The target was anti-sigma F factor from Bacillota, a protein that holds the sporulation sigma factor F in check. The site comprised its N-terminal β-strand and the helix lying alongside it, and the binder was a 90-residue minibinder. All the structures and binding effects here came from computation, not experiment.

Target sequence: MDNFMELKVNAVAENEAFVRNTVAAFCAEADPSAEMIGDIKTAVSEAISNCIVHAYKNKGGVAVIKATLSGGAVHIEITDNGGGIADIEKAREAYFTTDAAGERAGIGFTIMEAFMDELRVENNAAGGLSVFMDKKLA

Starting binder: MIVSVYVDKDNNTVLIEARDDDGEFWNSIKMPLESFEDLVSELAKKLDAVTKDDLEEAVEEAEKSDVTFDDFDESGESKLEIDGKKIKLR

In the starting model, the binder's third strand paired with the target strand through backbone hydrogen bonds to target Glu6, Lys8 and Asn10. The binder's first helix lay against the target helix, with Leu39 on target Met5, Ala25 and Phe26, and Leu43 and Lys46 on target Phe18. Each mutant was made from, and compared with, the current lead, initially this design.

S35T was predicted to be damaging. Binder Ser35, in the first helix, had hydrogen-bonded to target Asn3. Threonine keeps the hydroxyl but adds a methyl, which may have fitted poorly in this particular background. The mutant could not be placed reliably on the target, so its contacts were unknown.

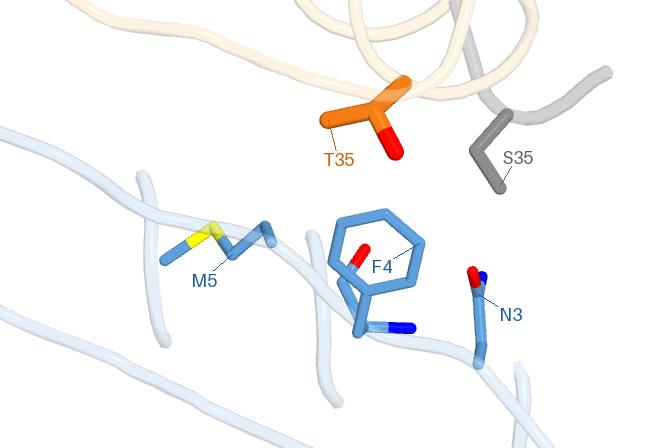
S35T overlaid on the earlier pose near target Asn3, Phe4 and Met5, with the old side chain gray, the new one orange and target residues blue. Dashes in these pictures mark polar contacts in a single prediction; the discussion ignores those that don't recur across predictions.

P32D lowered predicted affinity. Binder Pro32, at the end of the third strand, had rested on target Phe4. No dependable complex emerged, but a charged carboxylate would plausibly be a poor partner for that aromatic ring.

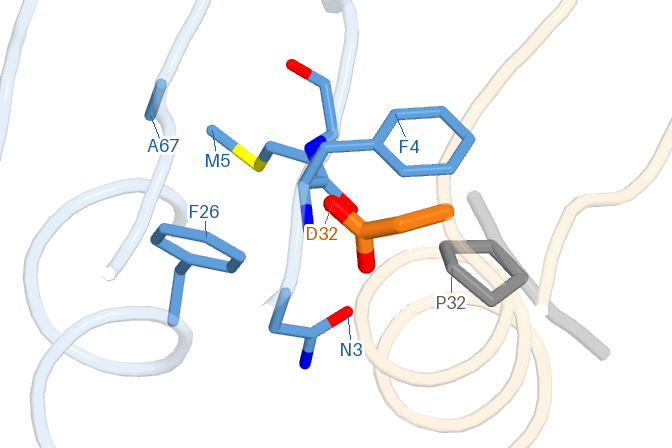
P32D superimposed on the earlier pose, near target Asn3, Phe4, Met5 and Phe26.

The K30E mutant was expected to be a weaker binder. On the same strand, binder Lys30 had made both a backbone hydrogen bond and a salt bridge with target Glu6. Reversing the charge probably set two acids against each other, though no trustworthy pose was available to confirm it.

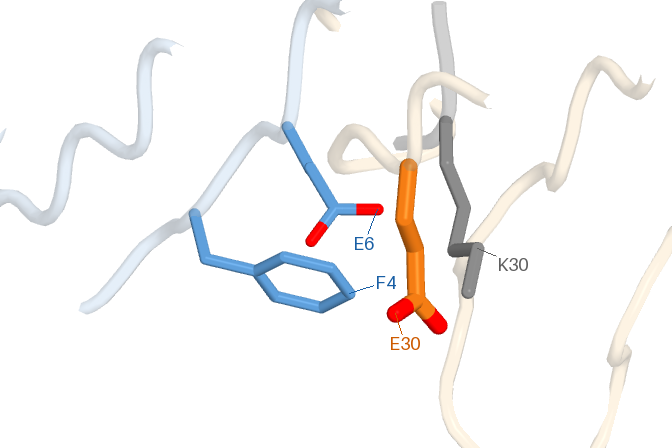
K30E laid onto the earlier pose, beside target Phe4 and Glu6.

D38Y was inferior by the score. Binder Asp38, in the first helix, sat close to target Glu29, and tyrosine would have removed that pairing of like charges. The binding mode became uncertain, however, and the bulky ring may have cost more than the charge relief offered.

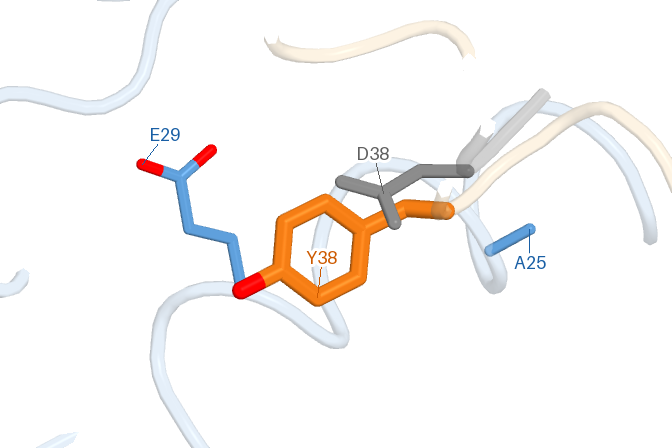
D38Y with target Ala25 and Glu29.

W26G was predicted to be tolerated, with too little change to displace the current lead. Binder Trp26, early in the third strand, had a backbone hydrogen bond to target Asn10 and lay against Asn10 and Val12. Glycine only grazed the target strand, and binder Lys46 lost its bond to the backbone of target Glu14. Binder Asn27 gained one to the Asn10 backbone, which may have compensated.

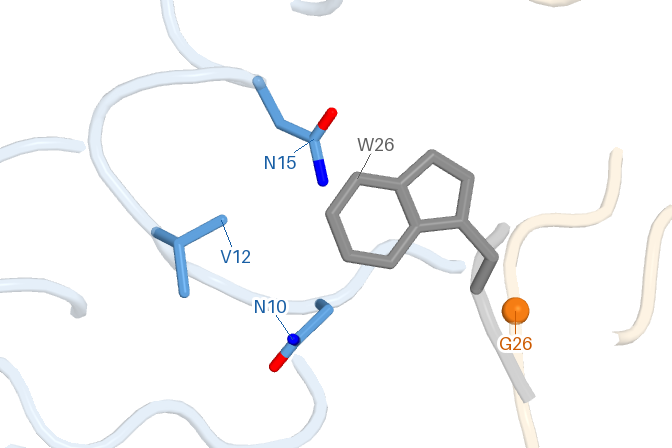
W26G with target Asn10, Val12 and Asn15.

With E42F, predicted affinity was lower. Binder Glu42 had lain against target Asn21 and Thr22, where the two helices met. A rigid ring may have been too large for this fairly polar spot, but the mutant's placement was too uncertain to tell.

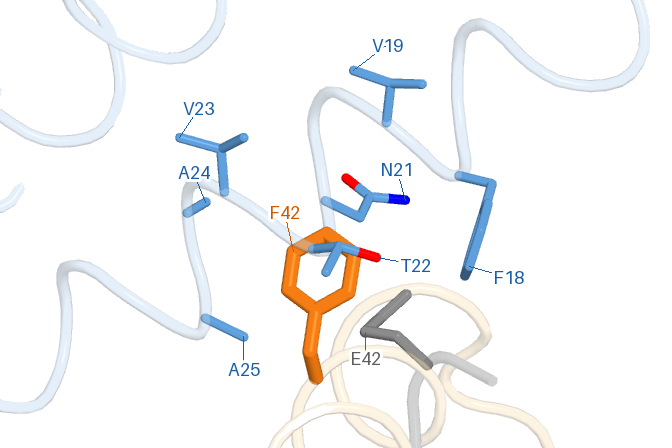
E42F overlaid on the earlier pose, near target Phe18, Asn21, Thr22 and Ala25.

P32T+E74A+S75G was far superior by the score and became the current lead. Where binder Pro32 had simply touched target Phe4, Thr32 contacted Met1, Asn3 and Phe4, hydrogen-bonded to Asn3, and made a backbone hydrogen bond with Phe4. Threonine suits β-strands and has the backbone NH that proline lacks, so it plausibly extended the strand pairing.

Binder Lys30, Met31 and Ser35 also gained packing against target Phe4, Met5 and Phe26, respectively, while a few contacts disappeared, including the bond from Ser35 to target Asn3. Binder loop positions 74 and 75 had no lasting target contact before or after. That made Thr32 the likeliest contributor, although it was not tested alone.

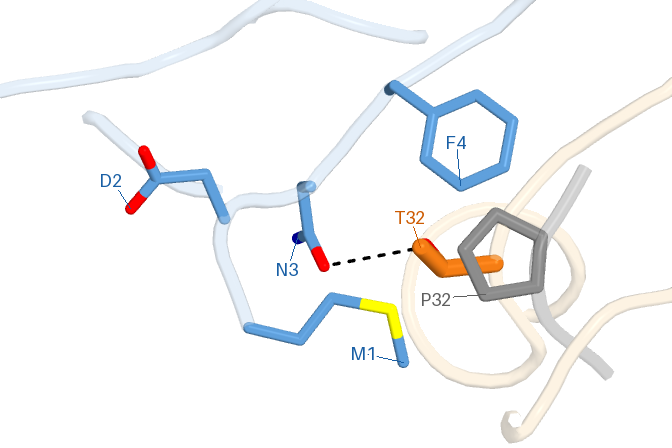
P32T with target Met1, Asp2, Asn3 and Phe4.

D70A left predicted affinity about the same and was not kept. Neither residue at this binder loop position engaged the target steadily, and a new contact between binder Thr13 and target Phe4 brought no evident benefit.

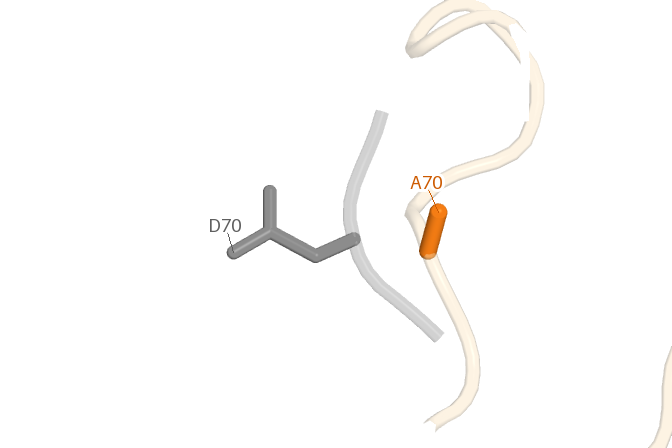
D70A, with no target residue near enough to draw.

K30V+E34K+E42D was predicted to be severely damaging. In the current lead, binder Lys30 lay on target Phe4 and paired with Glu6, Glu34 sat near the like-charged target Glu29, and Glu42 touched target Asn21. Shortening the side chains at 30 and 42 might have outweighed any attraction gained at 34, but no reliable complex emerged and the three effects could not be separated.

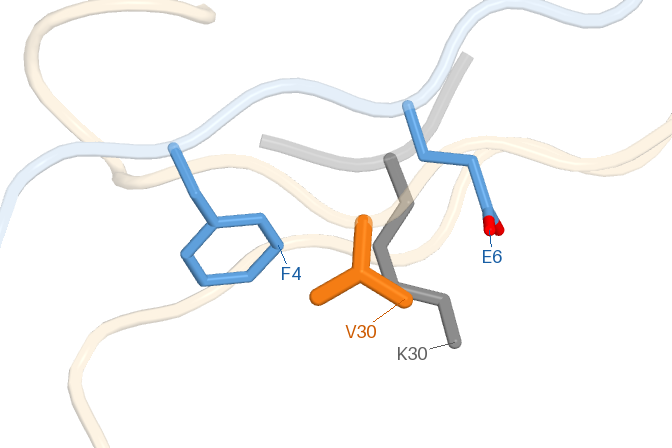
K30V superimposed on the earlier pose, beside target Phe4 and Glu6.

K30R+E34D+L43A was expected to bind more weakly. Binder Arg30 preserved the contacts with target Phe4 and Glu6, while Asp34 only brushed target Asn3 and Glu29. Ala43 no longer reached target Phe18 as leucine had, and binder Leu39 lost target Met5. Reduced hydrophobic packing was a reasonable explanation, despite new contacts from binder Thr13 and Thr32 to target Phe4.

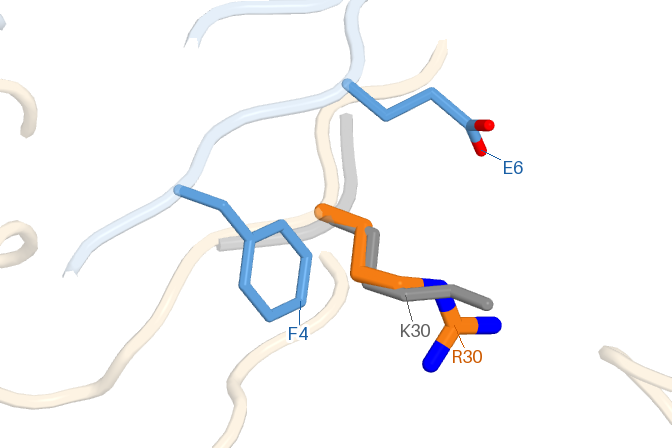
K30R with target Phe4 and Glu6.

For S28T+D38K+L39M, predicted affinity was much lower. Binder Ser28 had paired with the backbone of target Lys8, Asp38 had sat near target Glu29, and Leu39 had nestled among target Met5, Thr22, Ala25 and Phe26. Disturbing that leucine's fit was one possible cause, but with three substitutions and no credible pose, none could be singled out.

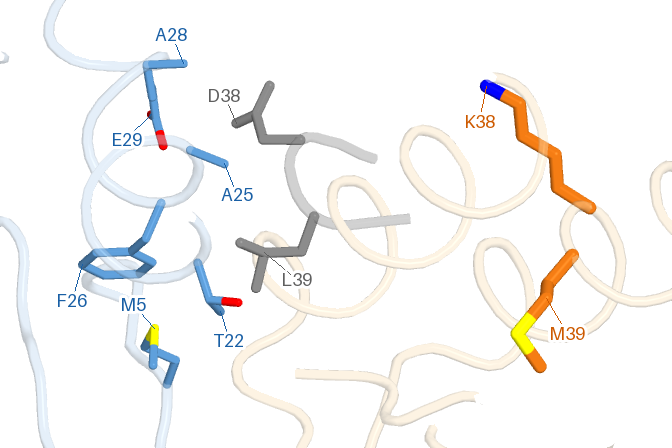
L39M and D38K laid onto the earlier pose, near target Met5, Thr22, Ala25, Phe26 and Glu29.

W26L was predicted to be advantageous and was carried forward. In the current lead, binder Trp26 had only skimmed target Lys8 and Val9, and leucine made similarly faint contact with those and Asn10. Binder Lys30 regained its salt bridge with target Glu6, while Leu39 lost target Met5. These changes did not clearly explain the gain.

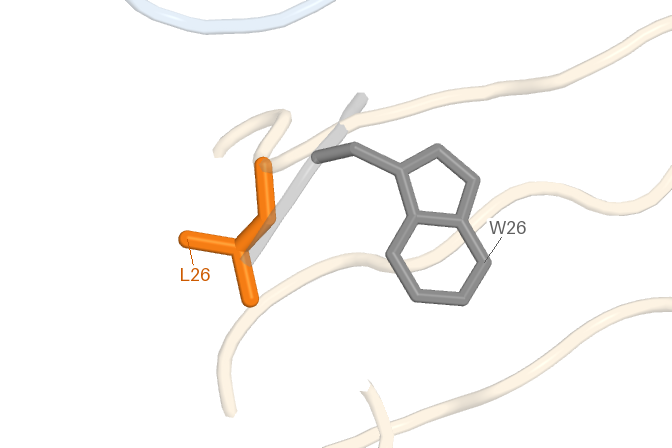
W26L with the old binder laid onto the new pose and no target residue close enough to draw.

T32Q+K46V+D73Y was far inferior by the score. Binder Gln32 still touched target Phe4 but lost threonine's hydrogen bonds to Asn3 and the Phe4 backbone. Likewise, binder Val46 stayed on target Phe18 but could not replace lysine's bond to Asn15. Loop position 73 had no steady target contact either way. The binder shifted and traded several packing contacts, perhaps because polar anchors had gone at both ends of the site.

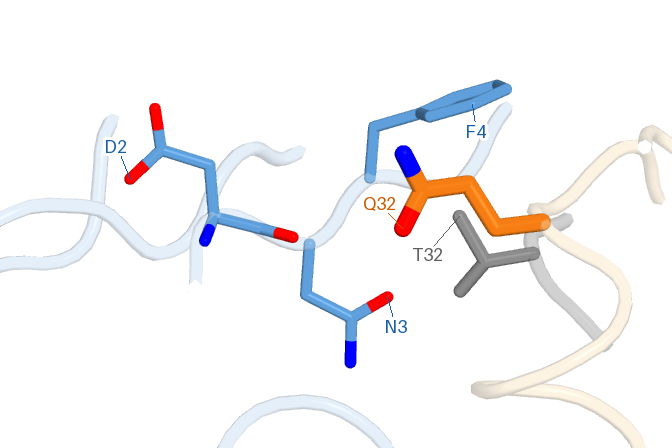
T32Q with target Asp2, Asn3 and Phe4.

The L26F+S28G+T32S mutant was expected to be a much weaker binder. All three substitutions lay in the binder's pairing strand, where Leu26 had made only light contact, and Ser28 and Thr32 had bonded to the backbones of target Lys8 and Phe4. Glycine is flexible and serine favors strands less than threonine does, so the strand may have loosened. The mutant gave no convincing complex to check this against.

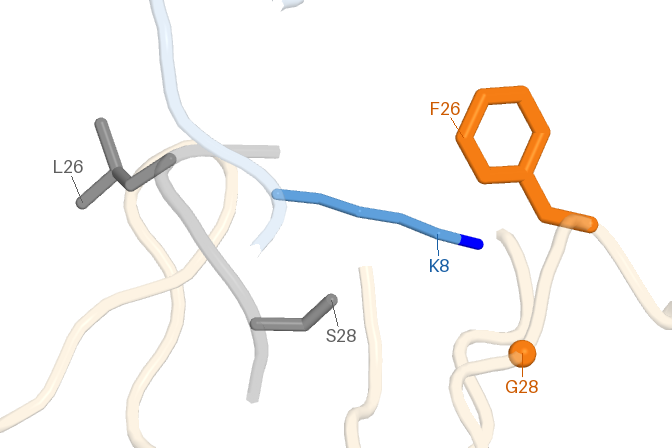
L26F and S28G overlaid on the earlier pose, beside target Lys8.

N27F gave higher predicted affinity, and this mutant became the current lead. Binder Asn27, in the third strand, had touched only target Val9, whereas phenylalanine reached Leu7, Val9 and Phe18. The ring probably helped by covering this hydrophobic patch between the target's strand and helix. Binder Thr13 also picked up target Phe4, and the gain came despite the loss of the salt bridge from Lys30 to target Glu6.

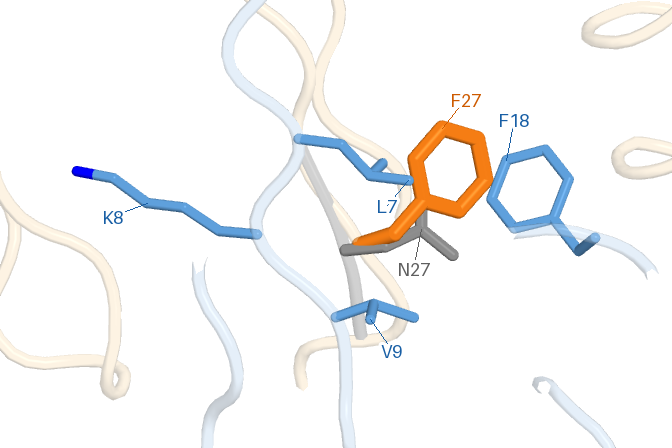
N27F with target Leu7, Lys8, Val9 and Phe18.

F25L+K46H+L80N was about level by the score and was not adopted. Binder loop residue 25 lost its contact with target Lys8, and His46 stayed on target Phe18 without lysine's bond to Asn15. Loop position 80 never engaged the target steadily. Neither lost contact appeared essential in this background.

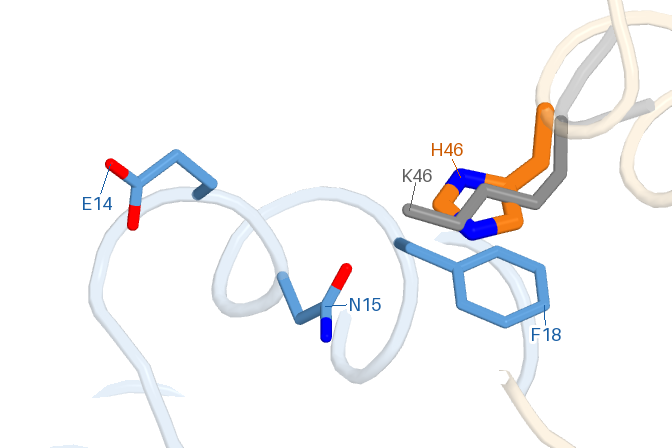
K46H with target Glu14, Asn15 and Phe18.

S35T+D38S+S65K was predicted to be tolerated, leaving the current lead in place. Binder Thr35 kept serine's packing on target Phe26, and both Thr35 and Ser38 hydrogen-bonded to target Glu29, which no longer faced acids at binder positions 34 and 38. Binder Glu34 bonded to target Asn3 and Leu39 regained Met5, while loop residue 65 stayed out of the interface. These attractive-looking contacts brought no net gain. Still, S35T, predicted to be damaging earlier, was accommodated in this different context.

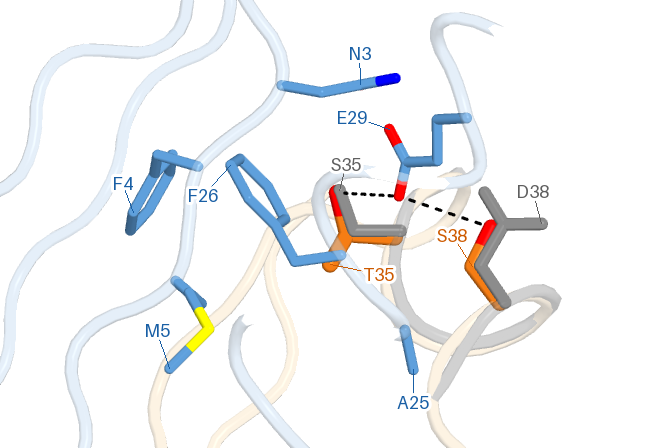
S35T and D38S with target Asn3, Ala25, Phe26 and Glu29.

K88E made essentially no difference to predicted affinity and was set aside. Neither charge at this binder loop position made a persistent contact with the target.

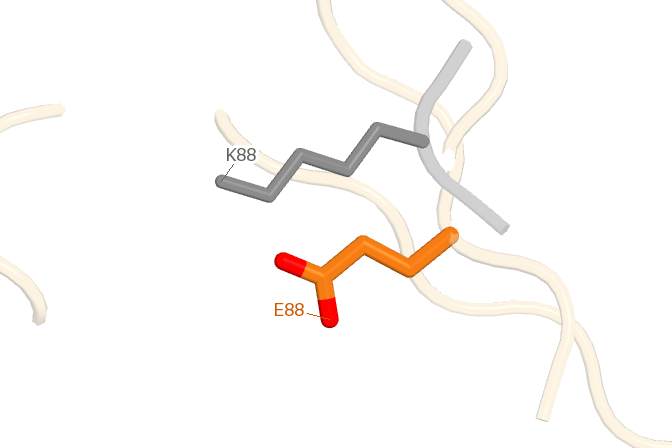
K88E, with no target residue within drawing distance.

I29L+E42Q+D73N was expected to bind about as well as the current lead, which was retained. Binder Leu29 kept isoleucine's contacts with target Met5 and Leu7 and added Thr22, while Gln42 lay on target Asn21 as glutamate had. Loop residue 73 gave up a faint contact with target Lys8. Binder Phe27 lost target Leu7 and Leu43 lost Phe18, so packing seemed to have been redistributed rather than improved.

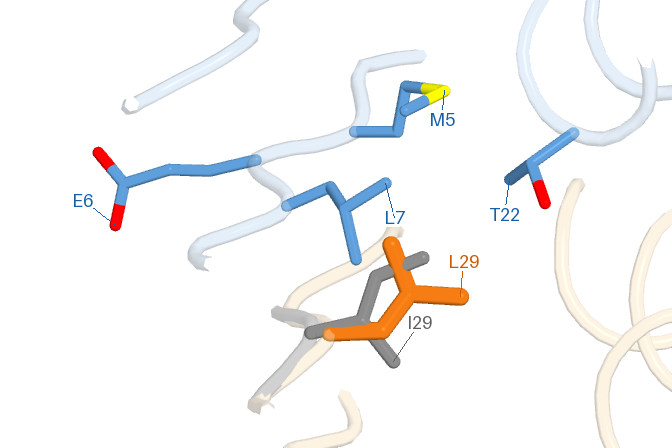
I29L with target Met5, Glu6, Leu7 and Thr22.

The best design overall carried W26L+N27F+P32T+E74A+S75G. It was far superior to the start by the score, and its interface was predicted with confidence.

Final binder: MIVSVYVDKDNNTVLIEARDDDGEFLFSIKMTLESFEDLVSELAKKLDAVTKDDLEEAVEEAEKSDVTFDDFDAGGESKLEIDGKKIKLR

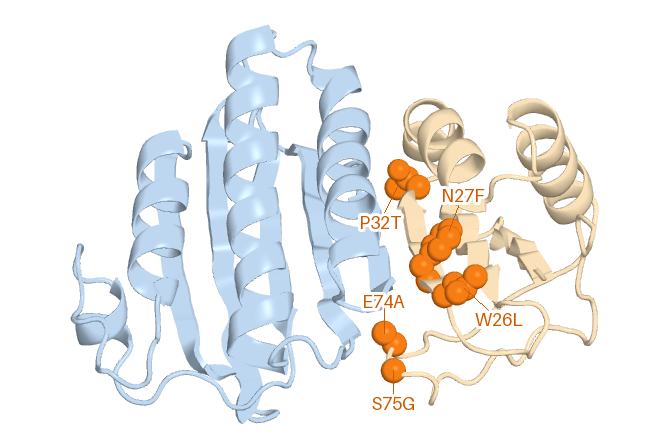
The final complex, with the target pale blue, the binder pale orange and side chains that differ from the start as orange spheres.

For this target, the predictions favored a binder strand paired along target Phe4, Glu6 and Lys8 through binder positions 32, 30 and 28. The preferred design had threonine at 32, bonding to target Asn3, and phenylalanine at 27, covering target Leu7, Val9 and Phe18. Between them were Ser28, an aliphatic residue at 29, Lys30 and Met31, while leucine was preferred over tryptophan at 26. On the binder helix, the predictions supported keeping Leu39 against target Ala25 and Phe26, Leu43 near Phe18, glutamate or glutamine at 42, and lysine or histidine at 46.

They disfavored acids at binder positions 30 and 32 and the aromatic rings tried at 38 and 42. Combinations that put glycine at 28, replaced Thr32 or altered Leu39 or Leu43 also fared poorly, though individual blame was uncertain. Neither relieving the like charges near target Glu29 nor making single charge substitutions in loops outside the interface offered a predicted advantage.